Student: A phenylalanine set among leucines on a helix marks this site on the target, an ABM domain-containing protein. The binder is a nanobody.

Target: MAIRKEKFTMIKVAAQNNIKADKIDEFIAIAKNLVAETRKYDAGCVRYELLQDVKNPQLLTMLEEWDDQEALNNHLLSQHFKDAMATFAGYLEKPGEINLYKTLA

Starting binder: EVQLVESGGGLVQPGRSLTLSCAASGFTFRYYTMGWYRQAPGKQRELVAAITNHGATYADSVKGRFTISRDNAKNSIYLQMNSLRPEDTALYYCAASLDFDFEDPEYWGQGTQVTVSS

This is the structural model for those sequences.
Amino acid sequence: MAIRKEKFTMIKVAAQNNIKADKIDEFIAIAKNLVAETRKYDAGCVRYELLQDVKNPQLLTMLEEWDDQEALNNHLLSQHFKDAMATFAGYLEKPGEINLYKTLA
Amino acid sequence: EVQLVESGGGLVQPGRSLTLSCAASGFTFRYYTMGWYRQAPGKQRELVAAITNHGATYADSVKGRFTISRDNAKNSIYLQMNSLRPEDTALYYCAASLDFDFEDPEYWGQGTQVTVSS
């Protein structure tokens, strides 16, 4: 009997945020701190980048890559992530999409 | 503190409809797979329906009769239950998981009773 040893490797995340026009600068400042804390403290973080849409400055996306689902889950449960999300709640114009991907090529 | 609060259960006659609601708090809702399980007396808890941001899955016994939906703005999911049968009688639980396969959810509500009887 072959035991399946498949660990889900490399999870990519695109977390879209729709930010109120008058809160863009505040969001970016908090998100930059989240980026720094995530890169410094969250084991398994391969990439964590804040992106802004070139045509719509209110669309800001966190582009992320994690070693596996456990690393992502630990990040989502961290205090620095929870604190950022609590602050961001007042900045959101509407819910944004979050998409999780595995890499095929 | 994570909370999942179900509502909408009750006593109904066969062939009628109910809508269950589950309001969530205490976690970042859009990251979670959400769903409904049910447990009838003397039986194991079974999956009824699950929903991600991209689609829904259903147990074979409810396909075509039940519809799960999700409203991220209200941190809520719903279960529309049509053409109810006595075998749908159960305690219905809202559940939430970070895991894609939704087989062992981390968070559970207290349940809402659905009873289908003449």
């Amino acid at each position: 009997m072959a035991i399946r040893k498949e660990k889900f490797t490399m999870i990519k995340v695109a977390a879209q945020n729709n930010i109120k026009a008058d809160k863009i600068d505040e969001f970016i400042a908090i998100a930059k701190n989240l980026v720094a804390e995530t890169r410094k403290y969250d084991a398994g973080c391969v990439r964590y980048e804040l992106l802004q849409d070139v045509k719509n400055p209110q669309l800001l996306t966190m582009l992320e890559e994690w070693d596996d689902q456990e690393a992502l889950n630990n990040h989502l449960l961290s205090q620095h992530f929870k604190d950022a999300m609590a602050t961001f709640a007042g900045y959101l114009e509407k819910p944004g999409e979050i998409n999780l991907y595995k890499t095929l090529a | 503190e994570v909370q999942l609060v179900e509502s909408g259960g009750g006593l109904v006659q066969p062939g009628r409809s109910l809508t269950l609601s589950c309001a969530a708090s205490g976690f970042t809702f859009r990251y979670y797979t959400m769903g409904w399980y049910r447990q009838a007396p003397g039986k194991q808890r079974e999956l009824v329906a699950a929903i991600t941001n991209h689609g829904a899955t259903y147990a074979d016994s409810v396909k075509g009769r039940f519809t799960i939906s999700r409203d991220n703005a209200k941190n809520s999911i719903y279960l529309q239950m049509n053409s109810l049968r006595p075998e749908d009688t159960a305690l219905y639980y809202c559940a939430a998981s970070l895991d894609f396969d939704f087989e062992d959810p981390e968070y559970w509500g207290q349940g809402t009773q659905v009873t289908v009887s003449s």

How do they meet?

Tutor: Every structure and outcome here is computed rather than measured. Numbering is sequential along each chain, with no antibody scheme. In the binder's CDR1, Arg30 hydrogen-bonds to target Asn17 and the backbone of Gln16 and Gly96, while Tyr31 rests against target Leu76, Phe81 and Ile98. In CDR2, His54 hydrogen-bonds to target Asn99. In CDR3, Leu98, Asp99 and Phe100 gather around target Gln69.

Student: If you tried Arg30 to Gln, His54 to Arg, Thr57 to Ser and Phe102 to Leu in the binder, what would you anticipate?

Tutor: A large decline in predicted binding. No reliable pose emerges. Binder Thr57 and Phe102 have no steady contacts to lose, so replacing the hydrogen-bonding Arg30 or His54 is the likelier cause.

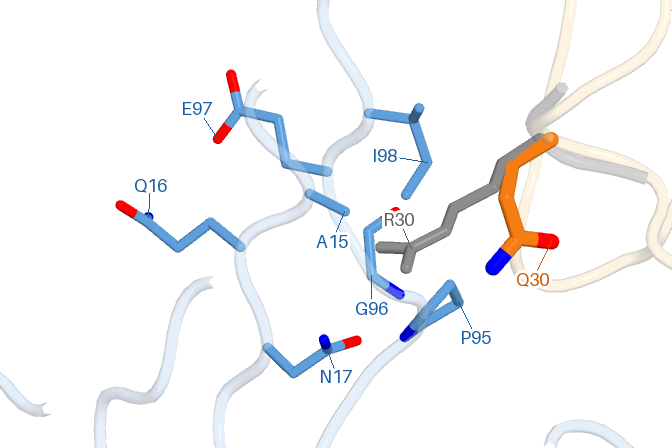
Binder Arg30 to Gln near target Gln16, Asn17 and Gly96, with the old side chain gray, the new one orange and target residues blue. These views use one predicted model apiece and draw its polar contacts as dashes; the text follows the consensus of the predictions, so the two can differ.

Student: Rate Tyr31 to Trp, Asn53 to Val and His54 to Thr as positive, negative or null for affinity.

Tutor: Positive, by prediction, so this mutant becomes the running best. In a shifted pose, Trp31 keeps the tyrosine's partners and adds target Ala15. Val53 and Thr54 both meet target Leu100. The added nonpolar contact may outweigh the lost hydrogen bond to target Asn99, though no single mutation can take the credit.

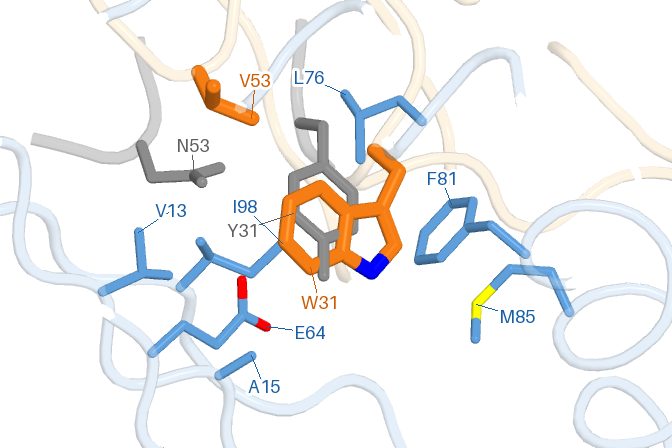
Binder Tyr31 to Trp and Asn53 to Val, with target Ala15, Leu76, Phe81 and Ile98.

Student: I'm curious whether Arg30 to Lys, Trp31 to Met, Leu98 to Lys and Asp101 to Pro leave the target bound more firmly.

Tutor: No, far less firmly in the model, which cannot place the binder with confidence. Plausibly, methionine fills less space than the tryptophan ring, and lysine brings charge where Leu98 touches target Leu76 and Lys82.

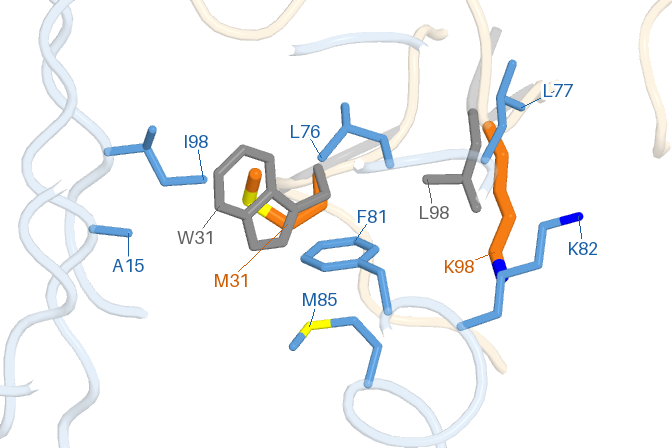
Binder Trp31 to Met and Leu98 to Lys, overlaid on the earlier pose near target Leu76, Phe81 and Lys82.

Student: Does the mutant with Tyr58 to Trp, Asp99 to Thr and Asp101 to Tyr bind more tightly than the running best?

Tutor: No; predicted binding is much weaker. Trp58 in CDR2 reaches target Met1 and Ile3, and Tyr101 in CDR3 reaches target Arg4, Glu6, Lys7 and Gln69. But the pose shifts, and binder Thr28 and Leu98 lose hydrogen bonds to target Met85 and Asn73. The new contacts apparently do not compensate.

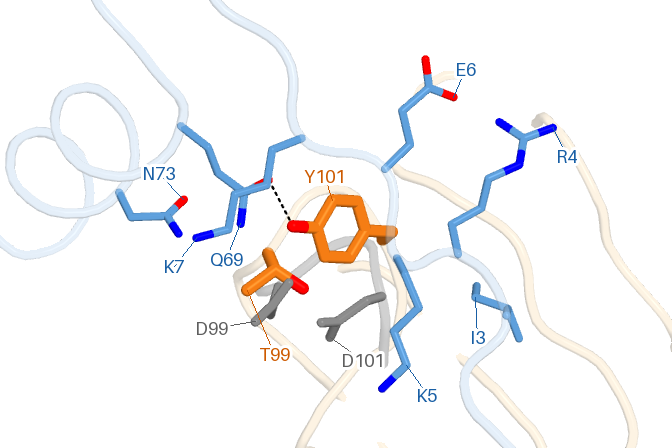
Binder Asp101 to Tyr and Asp99 to Thr near target Arg4, Glu6 and Gln69, with the old binder overlaid on the new pose.

Student: What would you anticipate from Arg30 to Phe, Thr54 to Ser and Asp99 to Phe?

Tutor: A steep predicted decline, with no trustworthy pose. A phenyl ring cannot supply Arg30's hydrogen bonds to the target, which may be part of the reason.

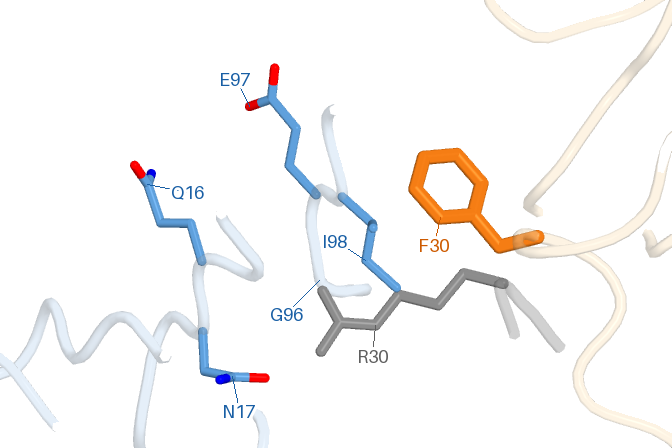
Binder Arg30 to Phe, with target Gln16, Asn17 and Gly96.

Student: How would you rate Trp31 to Lys, Val53 to Ile and Phe100 to Ile for affinity?

Tutor: Strongly negative, as computed. The placement is uncertain, but lysine would put a charge among Trp31's nonpolar partners, and isoleucine may not cover target Leu72 and Leu76 as Phe100 does.

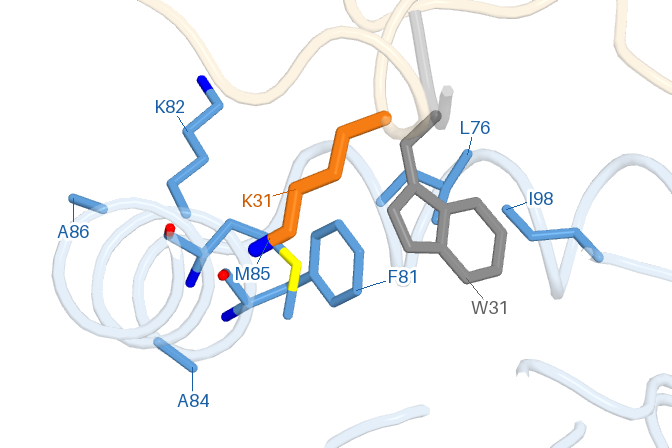
Binder Trp31 to Lys, overlaid on the earlier pose near target Leu76, Phe81 and Ile98.

Student: Do Trp31 to Tyr, Tyr58 to Arg and Phe102 to Gln leave the target held more firmly?

Tutor: No, much less firmly by prediction, and no clear pose forms. The contacts don't explain this well: tyrosine fits position 31 in the starting binder, and the other two positions make no steady target contact.

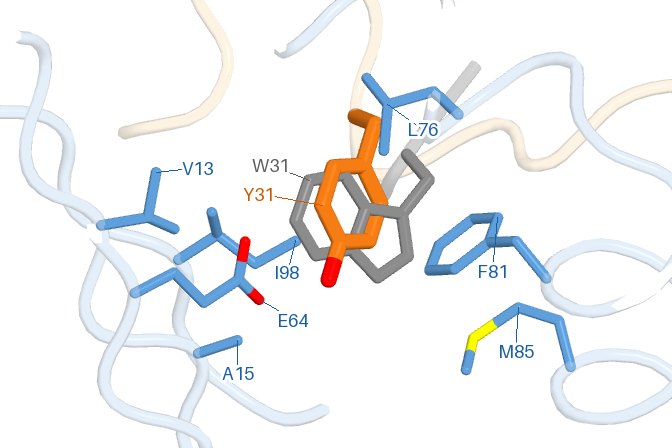
Binder Trp31 to Tyr, with target Ala15, Leu76 and Phe81.

Student: Is binding tighter with Arg30 to Trp, Thr54 to Tyr, Ala59 to Met and Phe102 to Glu?

Tutor: No; modelled binding is far weaker, and the pose is unresolved. Bulky rings replace both the hydrogen-bonding Arg30 and the small Thr54 beside target Leu100, so crowding is one possibility.

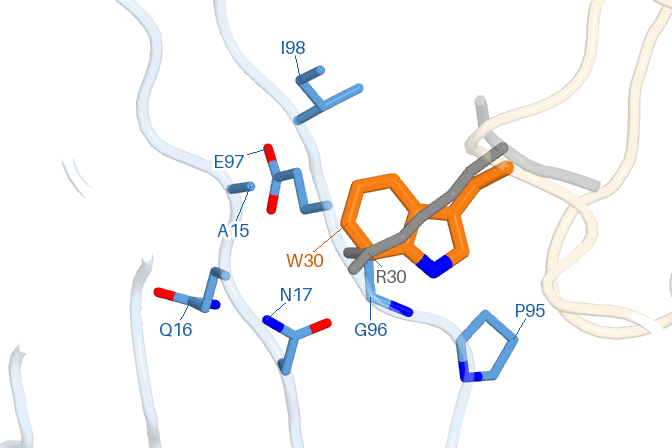
Binder Arg30 to Trp, with target Asn17, Gly96 and Ile98.

Student: If you tried Thr28 to Ala, Trp31 to Tyr, Thr54 to Lys and Thr57 to Ser, what would you expect?

Tutor: A decline in predicted binding. The pose shifts, and Lys54 forms a salt bridge with target Glu6. However, Ala28 lacks threonine's hydrogen bond to the target's Met85 backbone, Tyr31 misses target Ala15, and Val53 leaves target Leu100. Those losses seem to outweigh the new charge pair.

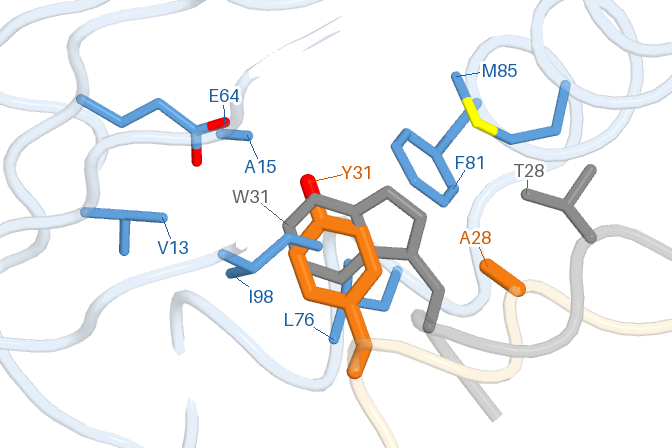
Binder Trp31 to Tyr and Thr28 to Ala, with target Ala15, Phe81 and Met85.

Student: Rate Arg30 to Thr, Thr57 to Lys and Asp99 to Ser: positive, negative or null?

Tutor: Sharply negative in the prediction, with no dependable pose. Threonine is probably too short to reach Arg30's partners, and Asp99's contact with target Leu77 may also suffer.

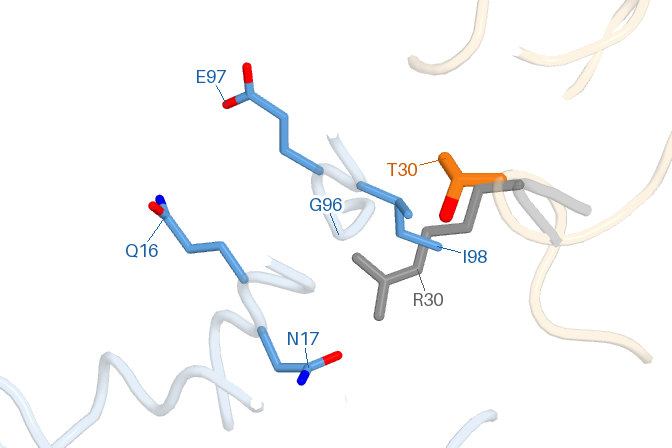
Binder Arg30 to Thr, with target Gln16, Asn17 and Gly96.

Student: I'm curious whether Thr28 to Arg, Tyr58 to Asn and Phe100 to Asn give a firmer hold.

Tutor: No, the predicted hold is far looser, and the binder finds no convincing position. Its Phe100 lies along target Gln69, Leu72, Asn73 and Leu76, a helical surface that a small polar asparagine would probably cover poorly.

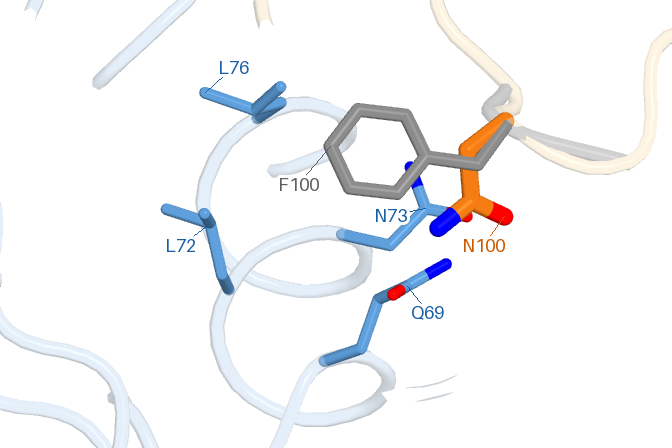
Binder Phe100 to Asn, overlaid on the earlier pose near target Gln69, Leu72, Asn73 and Leu76.

Student: Does the mutant with Arg30 to Gln, Trp31 to Tyr, Thr54 to His and Glu106 to Leu bind more tightly?

Tutor: Yes, it is predicted to bind more tightly, and becomes the running best. In a shifted pose, Gln30 hydrogen-bonds to the target backbone at Gly96 and Ile98, and Tyr31 sits against target Leu76, Phe81 and Ile98. His54 only grazes target Phe8. In CDR3, Leu106 meets target Leu77, whereas glutamate has no steady partner. That nonpolar pairing may help, but it isn't isolated. Gln30 and Tyr31 also appear in losing mutants, so context evidently matters.

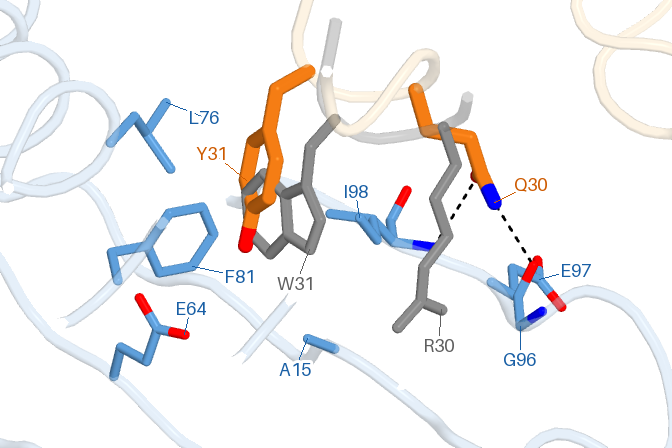
Binder Trp31 to Tyr and Arg30 to Gln, with target Leu76, Phe81, Gly96 and Ile98.

Student: What outcome would you anticipate for Tyr32 to Leu, His54 to Arg, Asp99 to Asn and Phe100 to Tyr?

Tutor: A large computed decline, leaving the pose in doubt. The first three positions only brush the target. Binder Phe100 nestles among target Phe8, Ile11, Gln69 and Leu100, where an added hydroxyl might fit badly.

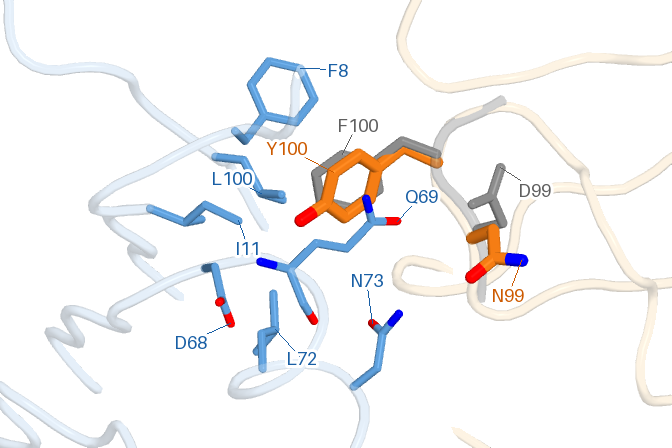
Binder Phe100 to Tyr and Asp99 to Asn, overlaid on the earlier pose near target Phe8, Ile11 and Gln69.

Student: How do Gln30 to Arg, Tyr31 to Arg and Tyr32 to Arg rate for affinity?

Tutor: Strongly negative, by prediction, with no settled pose. Earlier running bests accommodate Arg30, so I suspect the charge replacing Tyr31 against target Leu76 and Phe81, or the run of three positive charges.

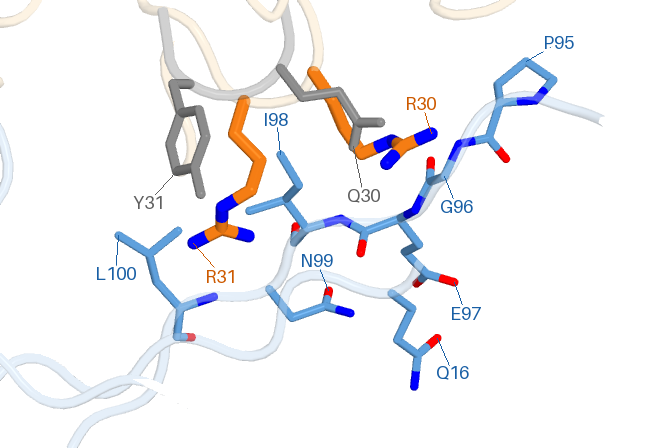
Binder Tyr31 to Arg and Gln30 to Arg, overlaid on the earlier pose near target Gly96, Glu97 and Ile98.

Student: Do Val53 to Asn and Phe100 to Ala leave the target bound more firmly?

Tutor: Yes, more firmly in the model, making this the running best. Asn53 hydrogen-bonds to the target's Ile98 backbone, whereas valine has no steady contact. Ala100 gives up the ring's partners and touches target Lys102. As the pose shifts, binder Tyr32 and His54 gain hydrogen bonds to target Asn73 and Asn99, while Gln30 loses its own. Removing the ring may let the loops resettle, though the two mutations' effects can't be separated.

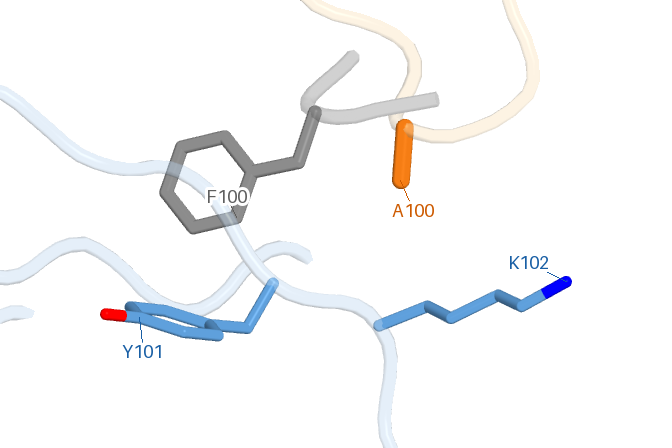
Binder Phe100 to Ala near target Tyr101 and Lys102, with the old binder overlaid on the new pose.

Student: Is binding tighter with Gln30 to Asn, Tyr31 to Phe, His54 to Tyr and Tyr107 to Asn?

Tutor: No; it is predicted to be much weaker, without a reliable pose. Binder His54 and, in CDR3, Tyr107 hydrogen-bond to target Asn99 and Asn73, and side chains of different lengths may miss those partners.

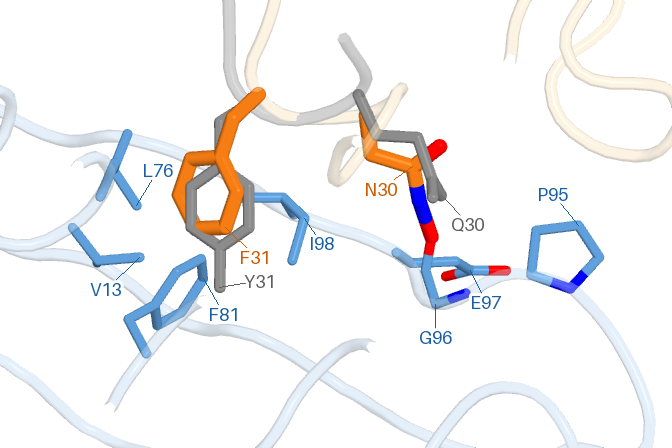
Binder Tyr31 to Phe and Gln30 to Asn, with target Leu76, Phe81 and Ile98.

Student: If you tried Asp99 to Leu and Leu106 to Gln, what would you anticipate?

Tutor: A large drop in predicted binding. Gln106 gains hydrogen bonds to target Gln69 and Asn73, but the binder backbone at 99 and 104 loses its bonds to Gln69. Binder Asp101 also loses its salt bridge with target Lys102. The mutations seem to disturb the wider CDR3 arrangement.

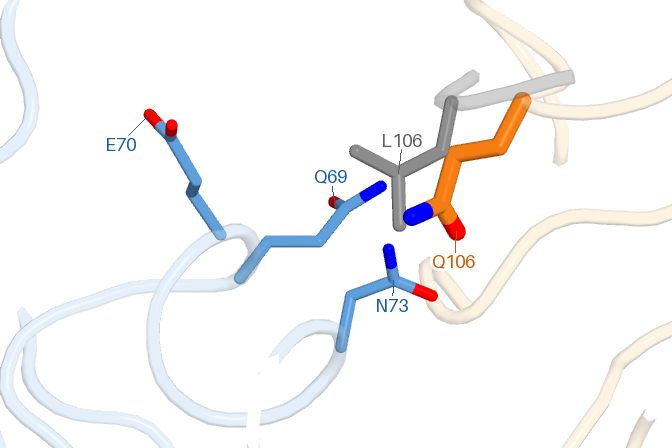
Binder Leu106 to Gln, with target Gln69, Glu70 and Asn73.

Student: Rate Tyr32 to Phe, Ala100 to Tyr and Leu106 to Glu for affinity.

Tutor: Heavily negative, as modelled, and the placement is unclear. Phe32 lacks the hydroxyl for bonding to target Asn73, Tyr100 adds bulk beside target Lys102, and Glu106 would bring negative charge near target Glu70. Any could contribute.

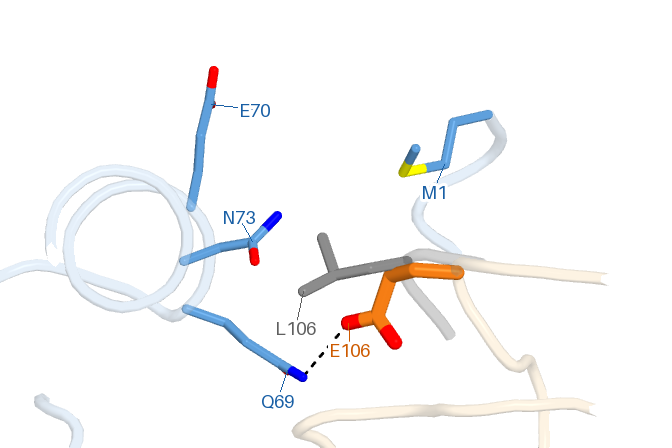
Binder Leu106 to Glu, with target Gln69, Glu70 and Asn73.

Student: I'm curious whether Tyr32 to Phe, Ala100 to Tyr and Leu106 to Glu, joined by His54 to Lys, hold the target more firmly than the running best.

Tutor: No, far less firmly by prediction, again with no credible pose. Lysine fails to rescue the other three mutations, and it replaces a histidine that hydrogen-bonds to target Asn99.

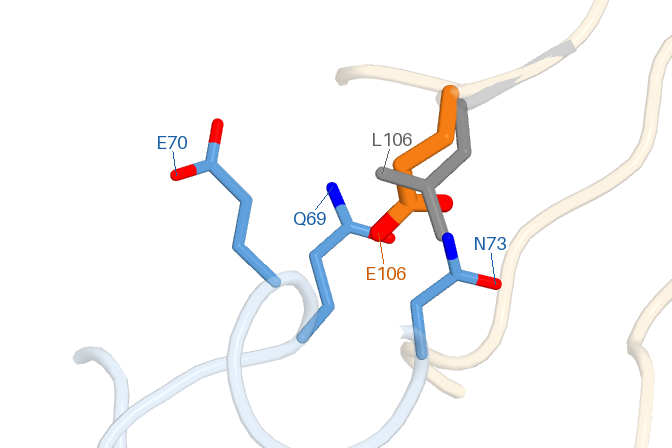
Binder Leu106 to Glu, overlaid on the earlier pose near target Gln69, Glu70 and Asn73.

Student: Which design is best overall?

Tutor: The one reached through Val53 to Asn and Phe100 to Ala, predicted to be far better than the start and with a confidently modelled interface. Its net mutations are Arg30 to Gln, Phe100 to Ala and Glu106 to Leu.

Final binder: EVQLVESGGGLVQPGRSLTLSCAASGFTFQYYTMGWYRQAPGKQRELVAAITNHGATYADSVKGRFTISRDNAKNSIYLQMNSLRPEDTALYYCAASLDADFEDPLYWGQGTQVTVSS

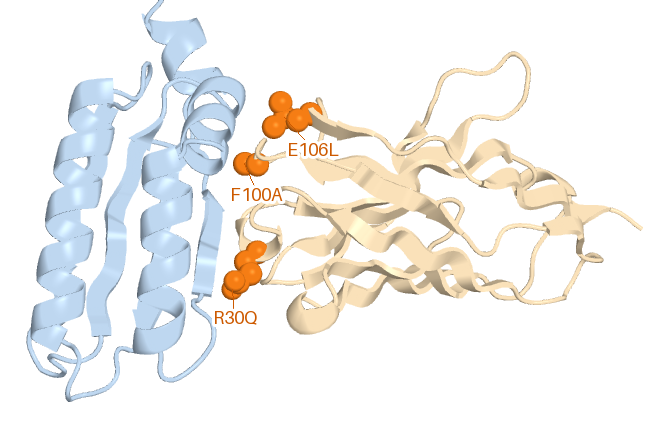
The final complex, with the target pale blue, the binder pale orange and side chains that differ from the start as orange spheres.

Student: So what does this target want from a binder?

Tutor: The predictions favor an aromatic ring at binder position 31 against target Leu76, Phe81 and Ile98, and a leucine at 98 against target Leu72, Leu76 and Leu100. Around that nonpolar core, they favor hydrogen-bonding side chains: binder Tyr32 and Tyr107 for target Asn73, Asn53 for the target's Ile98 backbone, and His54 for target Asn99. The favored CDR3 offers its backbone to target Gln69 and its Asp101 to target Lys102, with a small residue at 100 and a nonpolar one at 106. At binder position 30, only arginine and glutamine appear in a running best.

The predictions disfavor mutants that put charge at binder position 31 or 98, or that gain new contacts at the expense of established hydrogen bonds. Because every mutant combines mutations, these preferences are inferences, and they can change with the pose.